# Antibody substitutions against molybdopterin synthase

Our target was the catalytic subunit of molybdopterin synthase from Gammaproteobacteria.

Target sequence: MLLTKNIISIESDLLKYEKSKPHLLNSGAKSFFVGSLKEKSYFSDKKLIKMHLDIYPNMTELYLKKIKGIYKNKFELNDLFILHRYGDVKLGDILVLICAWSDTRKKAINGVEAALEDIKYNAPFWKKEYFEDGSCLWVEKNT

Starting antibody Fv, with VH and VL each numbered sequentially: VH: QVQLKQSGPGLVQPSQSLSITCTVSGFSLSNYDVHWVRQSPGKGLEWLGVISFTGSTSYNTPFTSRLSINKDNSKSQVFFKMNSLQSNDTAIYYCARPDFVGLKFLVYWGQGTLVTVSA VL: DILLTQSPVILSVSPGERVSFSCRASQSIGYFLHWYQQRTNGSPRLLIKYADLLEDGIPSRFSGSGSGTDFTLSINSVESEDIADYYCQQGKILPLTFGAGTKLELK

Predicted structure:
């Protein structure tokens, strides 16, 4: 699974995934990144209280599947896990969880960073930020 | 199997409009972005703009006032229109598609349309 | 806009020689650097994506390296069919930008 409306949990989503894949136990390194919604917006001085993310389910999922394959190959990873939240996301909720398994720490760390940067710049999401004063703002594609 | 075939005029008078149709096959325009790039002796390869799978457009800044990209998903056609051509707009114009939506490298290219802006 | 500077402008080589093409970005573009070949009267052809990943169907004599601002395309043994223009392109942010190209020719 690459996309969910549900609250993302490291235990139930990442650790469950890892246990379902016994060959990952033989990896020398893993690295993961947790991206969460914070109060400060890059696009407004107002305090952000919630974000709404729209996706194109077939297209956004296909994009994530494709970059997963690209970066697994590029960094010679044993596996690459990507789970991104959509729908209504509250302060402190996990937006994205990425994990790479590899034989070396450098490959795992670099693989997570590269995949995250690709998602940041290319992922087909429409984002709407909601602020505590009741205003909202559609965000252009990631910068 | 994936193909982008281009049509449109080869010779254009100064101040007139350029229209090129990119007809695609082997994929659906509702699933892929289509980019436009031109190639000229003076500026080399120059990205002009993109129409996304949703129909949203983004244009390179120098062209925002005179470039329009539209599409008809049911006809598998992308329409490129540029107004107010001058001699420095003489170039080969390409439509091109990335491997998947969101990716910004161009795998499938049209054959190119040579556009000459006469004096 | 991100400027890509390719050097040299022309490479003159004999068949079988190893050659390298340089591309330098005006700011860091991570791995979002792609290489194209263009033969006379042809459309650009993707060779390398993400700095070092060979596109399907491209001969293994082509390779890429680099990250950040400095990138290299290499041909480990030039063949006559490799005579073409070579372009780098950044895909990190719009507008997409291309280098001015390097022409590979036979001595």
């Amino acid at each position: 699974m690459l996309l969910t409306k549900n609250i993302i949990s490291i235990e139930s989503d990442l650790l469950k995934y890892e246990k379902s894949k016994p060959h990952l136990l033989n990896s020398g390194a893993k690295s993961f990144f947790v991206g969460s919604l914070k109060e400060k917006s890059y696009f407004s001085d107002k305090k952000l209280i919630k974000m709404h993310l729209d996706i194109y389910p077939n297209m956004t999922e296909l994009y994530l599947k494709k970059i997963k394959g690209i970066y697994k190959n590029k960094f010679e990873l044993n596996d690459l896990f990507i789970l991104h939240r959509y729908g209504d996301v509250k302060l402190g909720d996990i937006l994205v969880l990425i994990c790479a398994w590899s034989d070396t720490r450098k490959k795992a760390i670099n693989g997570v960073e590269a995949a995250l940067e690709d998602i940041k710049y290319n992922a087909p999401f429409w984002k709407k930020e909601y602020f505590e004063d009741g205003s909202c703002l559609w965000v252009e594609k990631n910068t | 199997q994936v193909q982008l075939k281009q049509s449109g005029p080869g010779l254009v008078q100064p101040s007139q409009s350029l229209s090129i149709t990119c007809t695609v096959s082997g994929f659906s325009l509702s699933n892929y972005d289509v980019h436009w790039v031109r190639q000229s002796p003076g500026k080399g390869l120059e990205w002009l703009g993109v129409i996304s799978f949703t129909g949203s457009t983004s244009y390179n800044t120098p062209f925002t006032s005179r470039l329009s990209i539209n599409k008809d998903n049911s006809k598998s056609q992308v329409f490129f229109k540029m107004n107010s051509l001058q001699s420095n707009d003489t170039a080969i114009y390409y439509c091109a598609r990335p491997d998947f939506v969101g990716l910004k490298f161009l795998v499938y290219w049209g054959q190119g349309t040579l556009v000459t802006v006469s004096a | 806009d991100i400027l890509l500077t390719q050097s040299p402008v022309i490479l003159s080589v004999s068949p079988g020689e190893r050659v390298s093409f340089s591309c330098r970005a005006s700011q860091s573009i991570g791995y979002f650097l792609h290489w194209y070949q263009q033969r006379t009267n042809g459309s650009p052809r993707l060779l390398i994506k993400y700095a070092d990943l060979l596109e399907d169907g491209i001969p293994s004599r082509f390779s890429g390296s680099g990250s950040g601002t400095d990138f290299t395309l290499s041909i480990n043994s030039v063949e006559s069919e490799d005579i073409a223009d070579y372009y780098c392109q950044q895909g990190k942010i719009l507008p997409l930008t291309f280098g001015a190209g390097t022409k590979l020719e036979l001595k």

All structures and binding effects here were predicted by a model, and none was measured.

## VH K104T

Let's begin in CDR-H3, where K104T greatly weakened predicted binding relative to the starting antibody. That antibody was our template, meaning the best design so far, and it kept the role.

VH Lys104 had hydrogen-bonded to target Asn122 and to the backbone of target Tyr121. With threonine, the model could not place the antibody reliably. Threonine can make hydrogen bonds too, but it was probably too short to reach those partners.

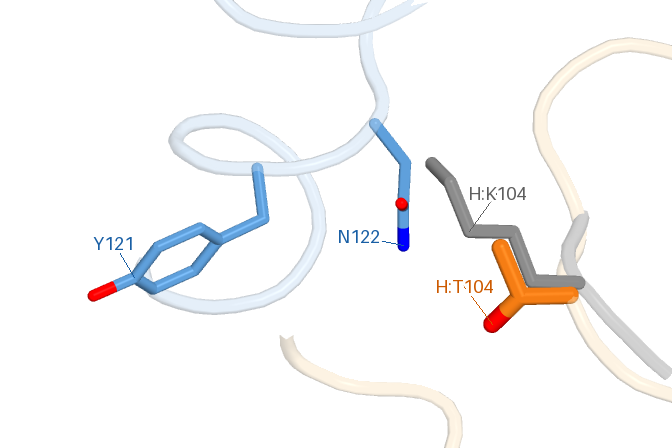
VH K104T beside target Tyr121 and Asn122, with the old side chain gray, the new one orange and target residues blue. Each close-up shows one of several predicted models, with close polar atoms joined by dashes; some don't hold up in repeat predictions, and the text doesn't count them.

## VL F32N and K92I

This pair was expected to weaken binding severely, so we kept the template. VL Phe32, in CDR-L1, had rested against target Glu117 and Asp118, and VL Lys92, in CDR-L3, against target Tyr121. The variant gave no trustworthy complex to inspect. Trading a broad ring for a small amide may have removed useful packing, but we could not separate the two substitutions.

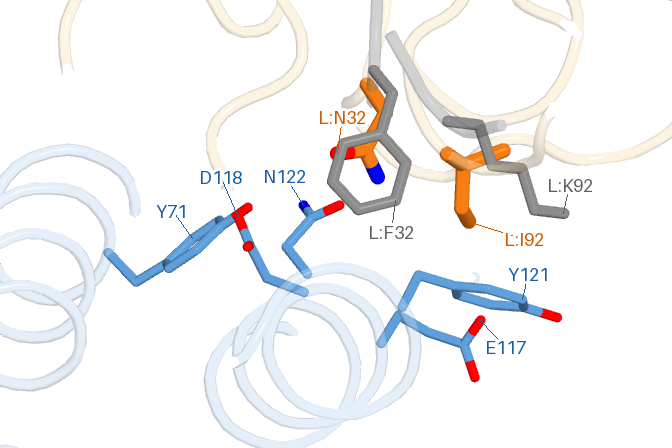
VL F32N and K92I with target Tyr71, Glu117, Asp118, Tyr121 and Asn122.

## VH N31I and VL Y50K

By the model's reckoning, this design was a far weaker binder than the template, and it was dropped. VH Asn31, in CDR-H1, had touched target Met59. Now consider how much VL Tyr50 had done from CDR-L2: it packed against target Ile70 and Tyr71, hydrogen-bonded to Asp118, and made a backbone hydrogen bond with Lys74.

You might expect lysine to suit a nearby aspartate, yet no dependable binding geometry emerged. Losing the ring was a plausible cause, although the VH substitution could have contributed.

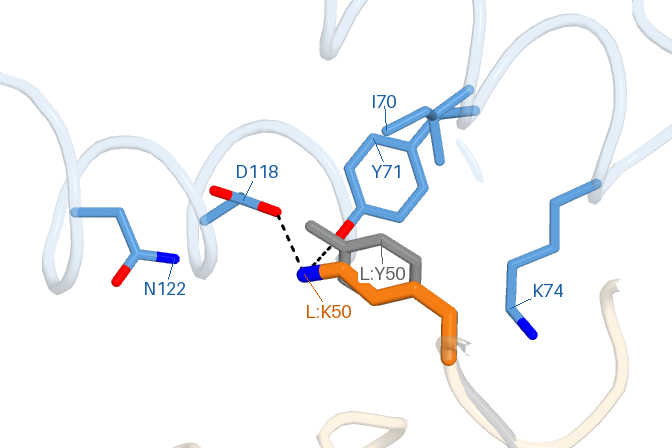
VL Y50K among target Ile70, Tyr71, Lys74, Asp118 and Asn122.

## VH F53Y

When F53Y was introduced into CDR-H2, the predicted complex was much weaker, and the template stood. VH Phe53 had nestled against target Tyr56, Met59 and Pro124. Tyrosine added only a hydroxyl, yet the antibody's placement became uncertain. Perhaps this largely nonpolar patch offered that group too little room or no hydrogen-bonding partner.

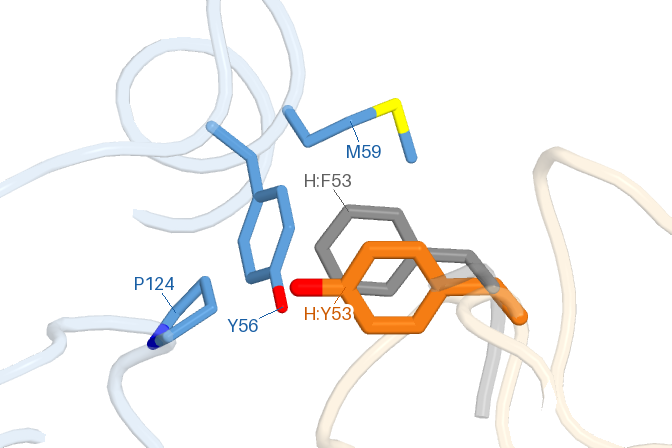
VH F53Y beside target Tyr56, Met59 and Pro124.

## VL L53Y and K92M

Versus the template, this design was predicted to bind about equally well, and it was not carried forward. In CDR-L2, VL Leu53 had touched only target Lys74; tyrosine also reached Ile70 and Asn73, hydrogen-bonding to the latter. VL Met92 lay against target Tyr121 as lysine had, and VL Phe32 gained contact with that ring too. Notice that a richer set of contacts brought no clear benefit, for reasons the contacts alone did not reveal.

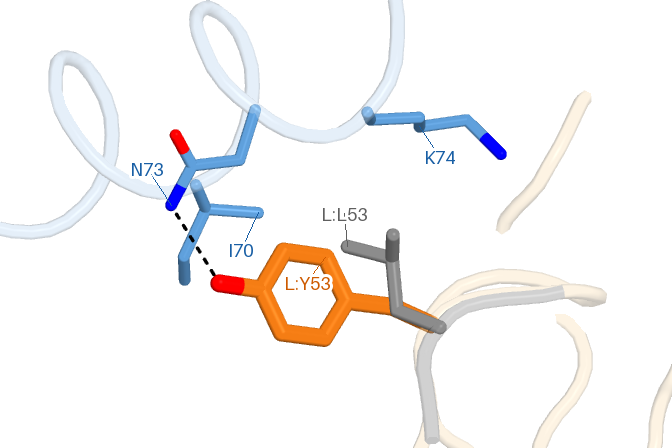
VL L53Y with target Ile70, Asn73 and Lys74.

## VH V101T

Back in CDR-H3, V101T left predicted binding essentially as it was, so valine stayed. Both side chains leaned on target Met59. Threonine has nearly the same branched shape as valine, with a hydroxyl replacing a methyl, which suggested that this position could accept some polarity when shape was preserved.

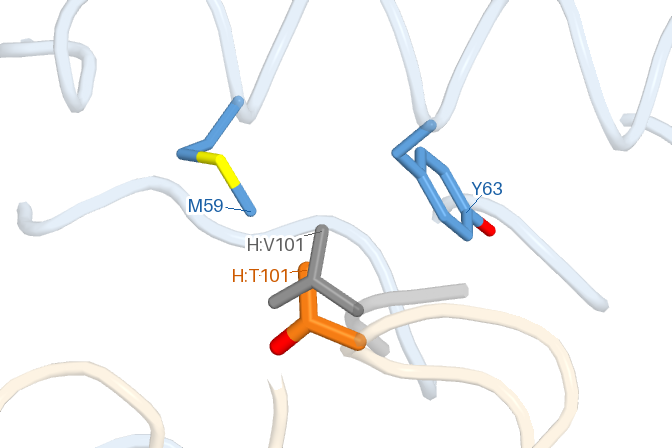
VH V101T near target Met59 and Tyr63.

## VH F100E

One residue along, F100E was expected to weaken binding sharply, and it was set aside. VH Phe100 had lain against Lys66 on a target helix. Glutamate could in principle have paired with that lysine, but the model found no convincing arrangement. Remember that much of a lysine is hydrocarbon: a ring covering that stretch may have been worth more than an opposite charge, especially as VH Asp99 already supplied a salt bridge.

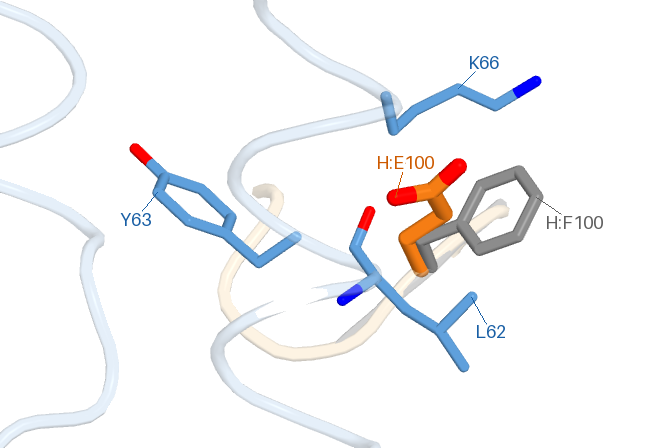
VH F100E, laid onto the template's pose, with target Leu62, Tyr63 and Lys66.

## VL Y31H

By the model's reckoning, the Y31H variant was a stronger binder, and it became the template. In CDR-L1, VL Tyr31 had packed against target Lys74, Phe75 and Ala114. Histidine kept Lys74 and Ala114, gave up Phe75, and gained both packing and a hydrogen bond with target Tyr71. The smaller ring probably helped by placing a nitrogen within reach of that tyrosine while still offering a flat face.

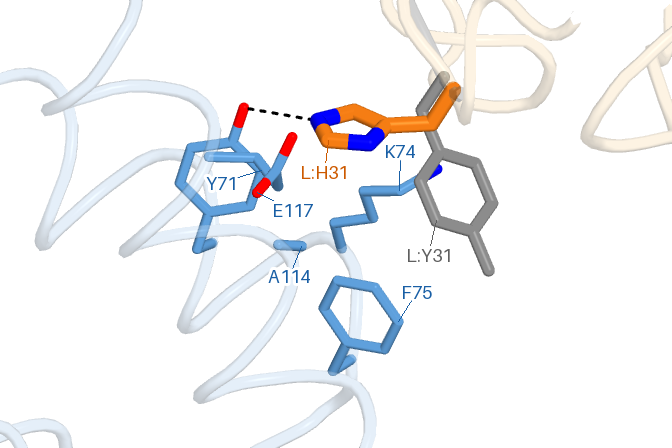
VL Y31H among target Tyr71, Lys74, Phe75, Ala114 and Glu117.

## VH D33E and VL K92L

When these two were introduced, the modelled complex was tighter, and both joined VL His31 in the template. VH position 33, in CDR-H1, made no persistent target contact as either acid. VL Leu92 touched target Tyr121, just as lysine had. Elsewhere, VH Thr54 picked up target Trp126, while VH Phe53 lost target Met59.

An uncharged leucine may have suited the tyrosine ring better, but methionine had brought no evident gain in its own pairing, and we could credit neither substitution alone.

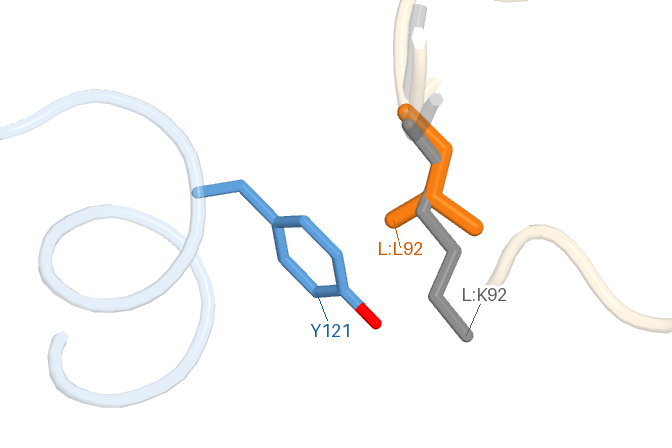
VL K92L beside target Tyr121.

## VH F100I and K104S

Versus the template, this CDR-H3 pair was computed to bind far worse, and it was discarded. By now VH Phe100 lay across target Leu62, Tyr63 and Lys66, while VH Lys104 still hydrogen-bonded to target Tyr121 and Asn122. With smaller side chains at both positions, the model settled on no reliable complex. Either change could have been responsible, since each position had already proved sensitive by itself.

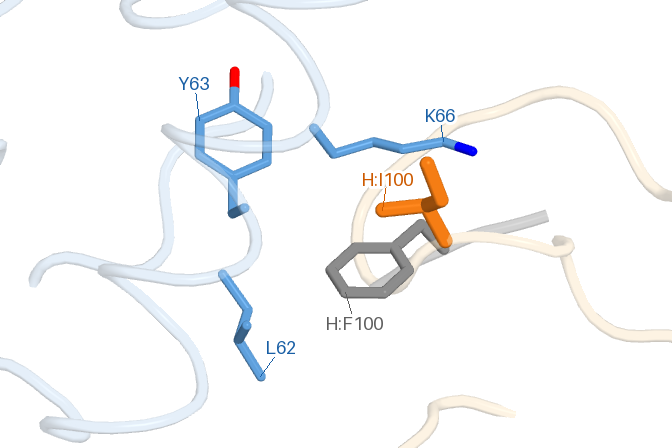
VH F100I, laid onto the template's pose, with target Leu62, Tyr63 and Lys66.

## VH G102F

In the same loop, G102F strengthened predicted binding and was carried into the template. VH Gly102 had only grazed target Asn122. Phenylalanine reached target Met59, Tyr63, Asn122 and Pro124, apparently filling a mostly hydrophobic space that glycine had left open.

The neighbours adjusted as well: VH Phe53 regained target Met59 and let go of Pro124, and VH Thr54 lost target Trp126.

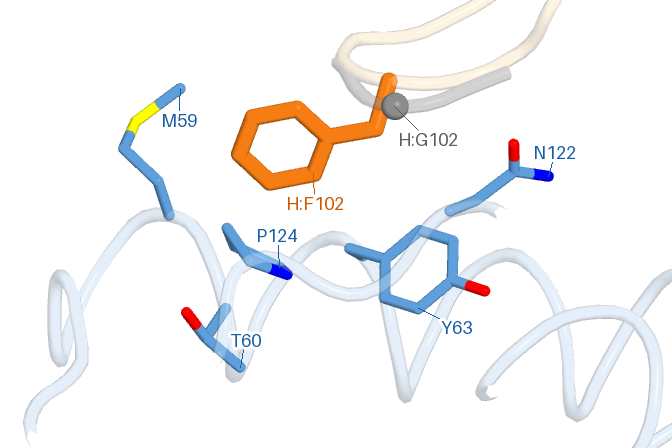
VH G102F among target Met59, Thr60, Tyr63, Asn122 and Pro124.

## VL G30F

The same exchange in CDR-L1, G30F, was expected to leave binding about as it was, and the template kept its glycine. VL Gly30 had no lasting contact with the target, whereas phenylalanine met target Glu117 and Tyr121. Why that gained so little was unclear; the cost of covering a charged group may have offset the packing.

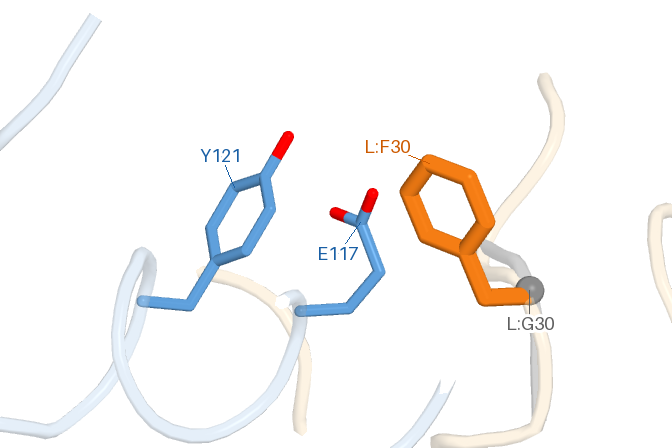
VL G30F beside target Glu117 and Tyr121.

## VL G30F and Y50I

The model judged this combination a much weaker binder than the template, so neither substitution was kept. The structure was too uncertain for us to read new contacts. Isoleucine lacked the ring that VL Tyr50 had set against target Ile70 and Tyr71, and had no hydroxyl to offer target Asp118. Because G30F alone had been about neutral, suspicion fell on Y50I.

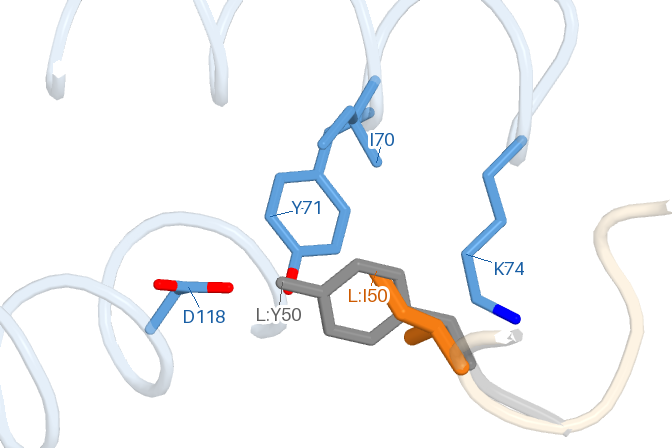
VL Y50I, laid onto the template's pose, with target Ile70, Tyr71, Lys74 and Asp118.

## VH V101P and VL H31L

With these substitutions introduced, the predicted complex was weaker, and the template was unchanged. VH Pro101 preserved valine's contact with target Met59, although neighbouring VH Phe100 lost target Tyr63. VL Leu31 touched target Lys74 and Phe75, but gave up histidine's packing against Tyr71 and Ala114, along with the hydrogen bond to Tyr71. That lost bond was one plausible explanation; proline constraining CDR-H3 was another.

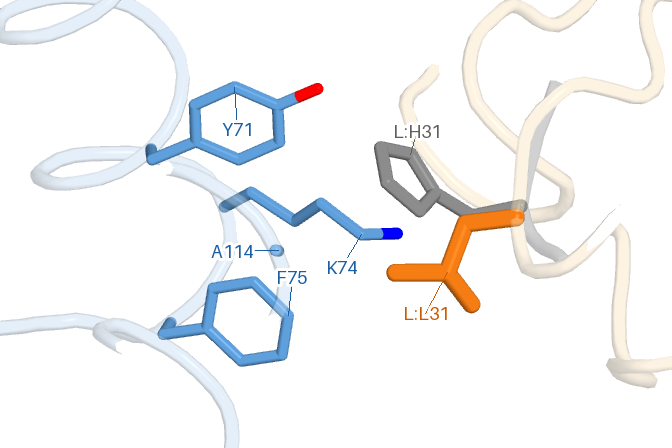
VL H31L with target Tyr71, Lys74, Phe75 and Ala114.

## VL G30F and L53I

Versus the template, this pair bound about equally well in the model, and it was not adopted. VL Phe30 again reached target Glu117 and Tyr121, and VL Ile53 took over leucine's contact with target Lys74. Together with the earlier tyrosine, this suggested that VL position 53 was fairly tolerant of side-chain shape.

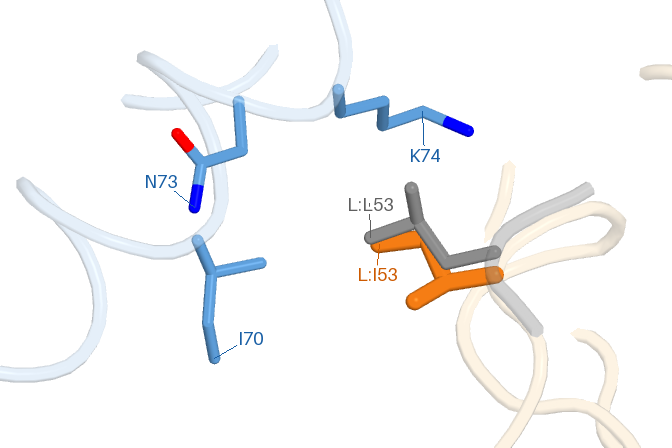
VL L53I near target Ile70, Asn73 and Lys74.

## VL Y50I

On its own in CDR-L2, Y50I drastically weakened predicted binding, so tyrosine stayed. Again no credible complex emerged, and this time the substitution was isolated. A branched aliphatic side chain apparently could not replace a residue that both packed against target Ile70 and Tyr71 and hydrogen-bonded to Asp118. That reading also fitted the earlier design with lysine here.

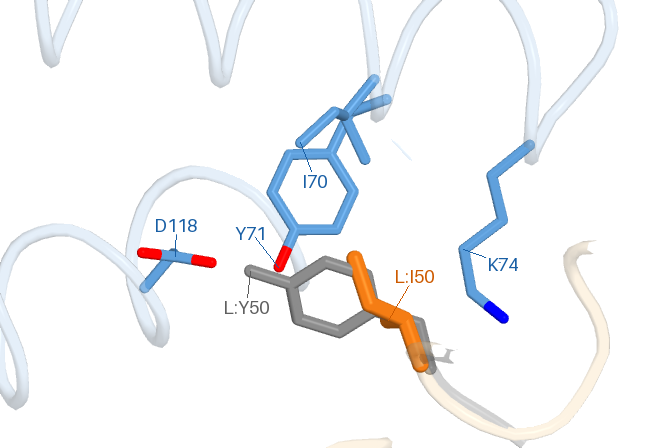
VL Y50I, overlaid on the template's pose, beside target Ile70, Tyr71, Lys74 and Asp118.

## VH F102G and VL L92K

Restoring these two starting residues was expected to weaken binding greatly, and the template was retained. VH Gly102 merely brushed target Asn122, forfeiting the ring's contacts with Met59, Tyr63 and Pro124. VL Lys92 still touched target Tyr121. VH Phe53 recovered target Pro124, but VH Lys104 lost its hydrogen bond to the target Tyr121 backbone. This agreed with the earlier benefit of VH Phe102, while leaving the share of VL Leu92 unresolved.

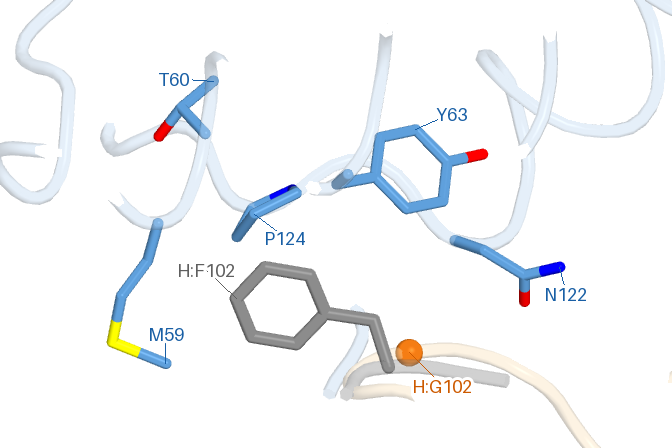
VH F102G among target Met59, Thr60, Tyr63, Asn122 and Pro124.

## VH D33E and G102F with VL Y31H and K92L

So where did we end up? The best design carried these four substitutions. It was predicted to bind far better than the starting antibody, with a confidently modelled interface.

Final sequence: VH: QVQLKQSGPGLVQPSQSLSITCTVSGFSLSNYEVHWVRQSPGKGLEWLGVISFTGSTSYNTPFTSRLSINKDNSKSQVFFKMNSLQSNDTAIYYCARPDFVFLKFLVYWGQGTLVTVSA VL: DILLTQSPVILSVSPGERVSFSCRASQSIGHFLHWYQQRTNGSPRLLIKYADLLEDGIPSRFSGSGSGTDFTLSINSVESEDIADYYCQQGLILPLTFGAGTKLELK

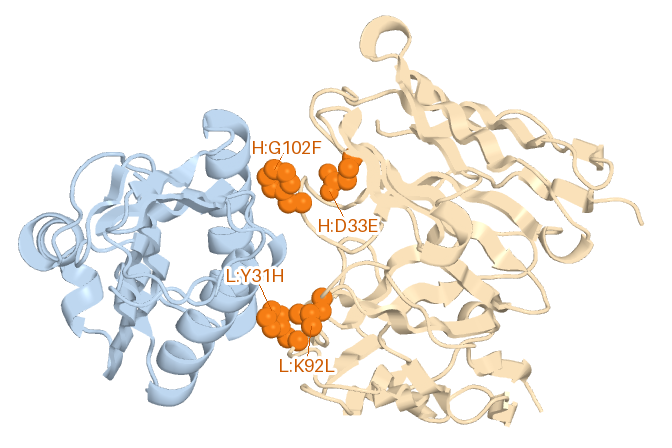
The whole final complex, with the target pale blue, the antibody pale orange and side chains that differ from the start as orange spheres.

## What the predictions favored

On the VH side, the predictions favored phenylalanine against the target's nonpolar surfaces: Phe53 on target Tyr56 and Met59, Phe100 on target Leu62, Tyr63 and Lys66, and Phe102 among target Met59, Tyr63, Asn122 and Pro124. They also favored a long hydrogen-bond donor, VH Lys104, reaching target Tyr121 and Asn122.

On the VL side, they favored rings that could both pack and hydrogen-bond: Tyr50, bonded to target Asp118, and His31, bonded to target Tyr71. Support for VL Phe32, VL Leu92 and VH Glu33 came only from paired substitutions. Salt bridges from VH Asp99 to target Lys66 and from VL Asp52 to target Lys74 appeared in both the starting and final designs, but were never tested.

What should you avoid? The predictions went against shortening VH Lys104, adding a hydroxyl to VH Phe53, and removing the ring at VH 100 or VL 50, even for a charge that looked complementary. Threonine at VH 101 and extra bulk at VL 30 or 53 were tolerated without clear gain. Added contact alone was therefore a poor guide: the predictions favored keeping the aromatic anchors and their neighbouring hydrogen bonds, and filling the space beside target Met59 and Tyr63.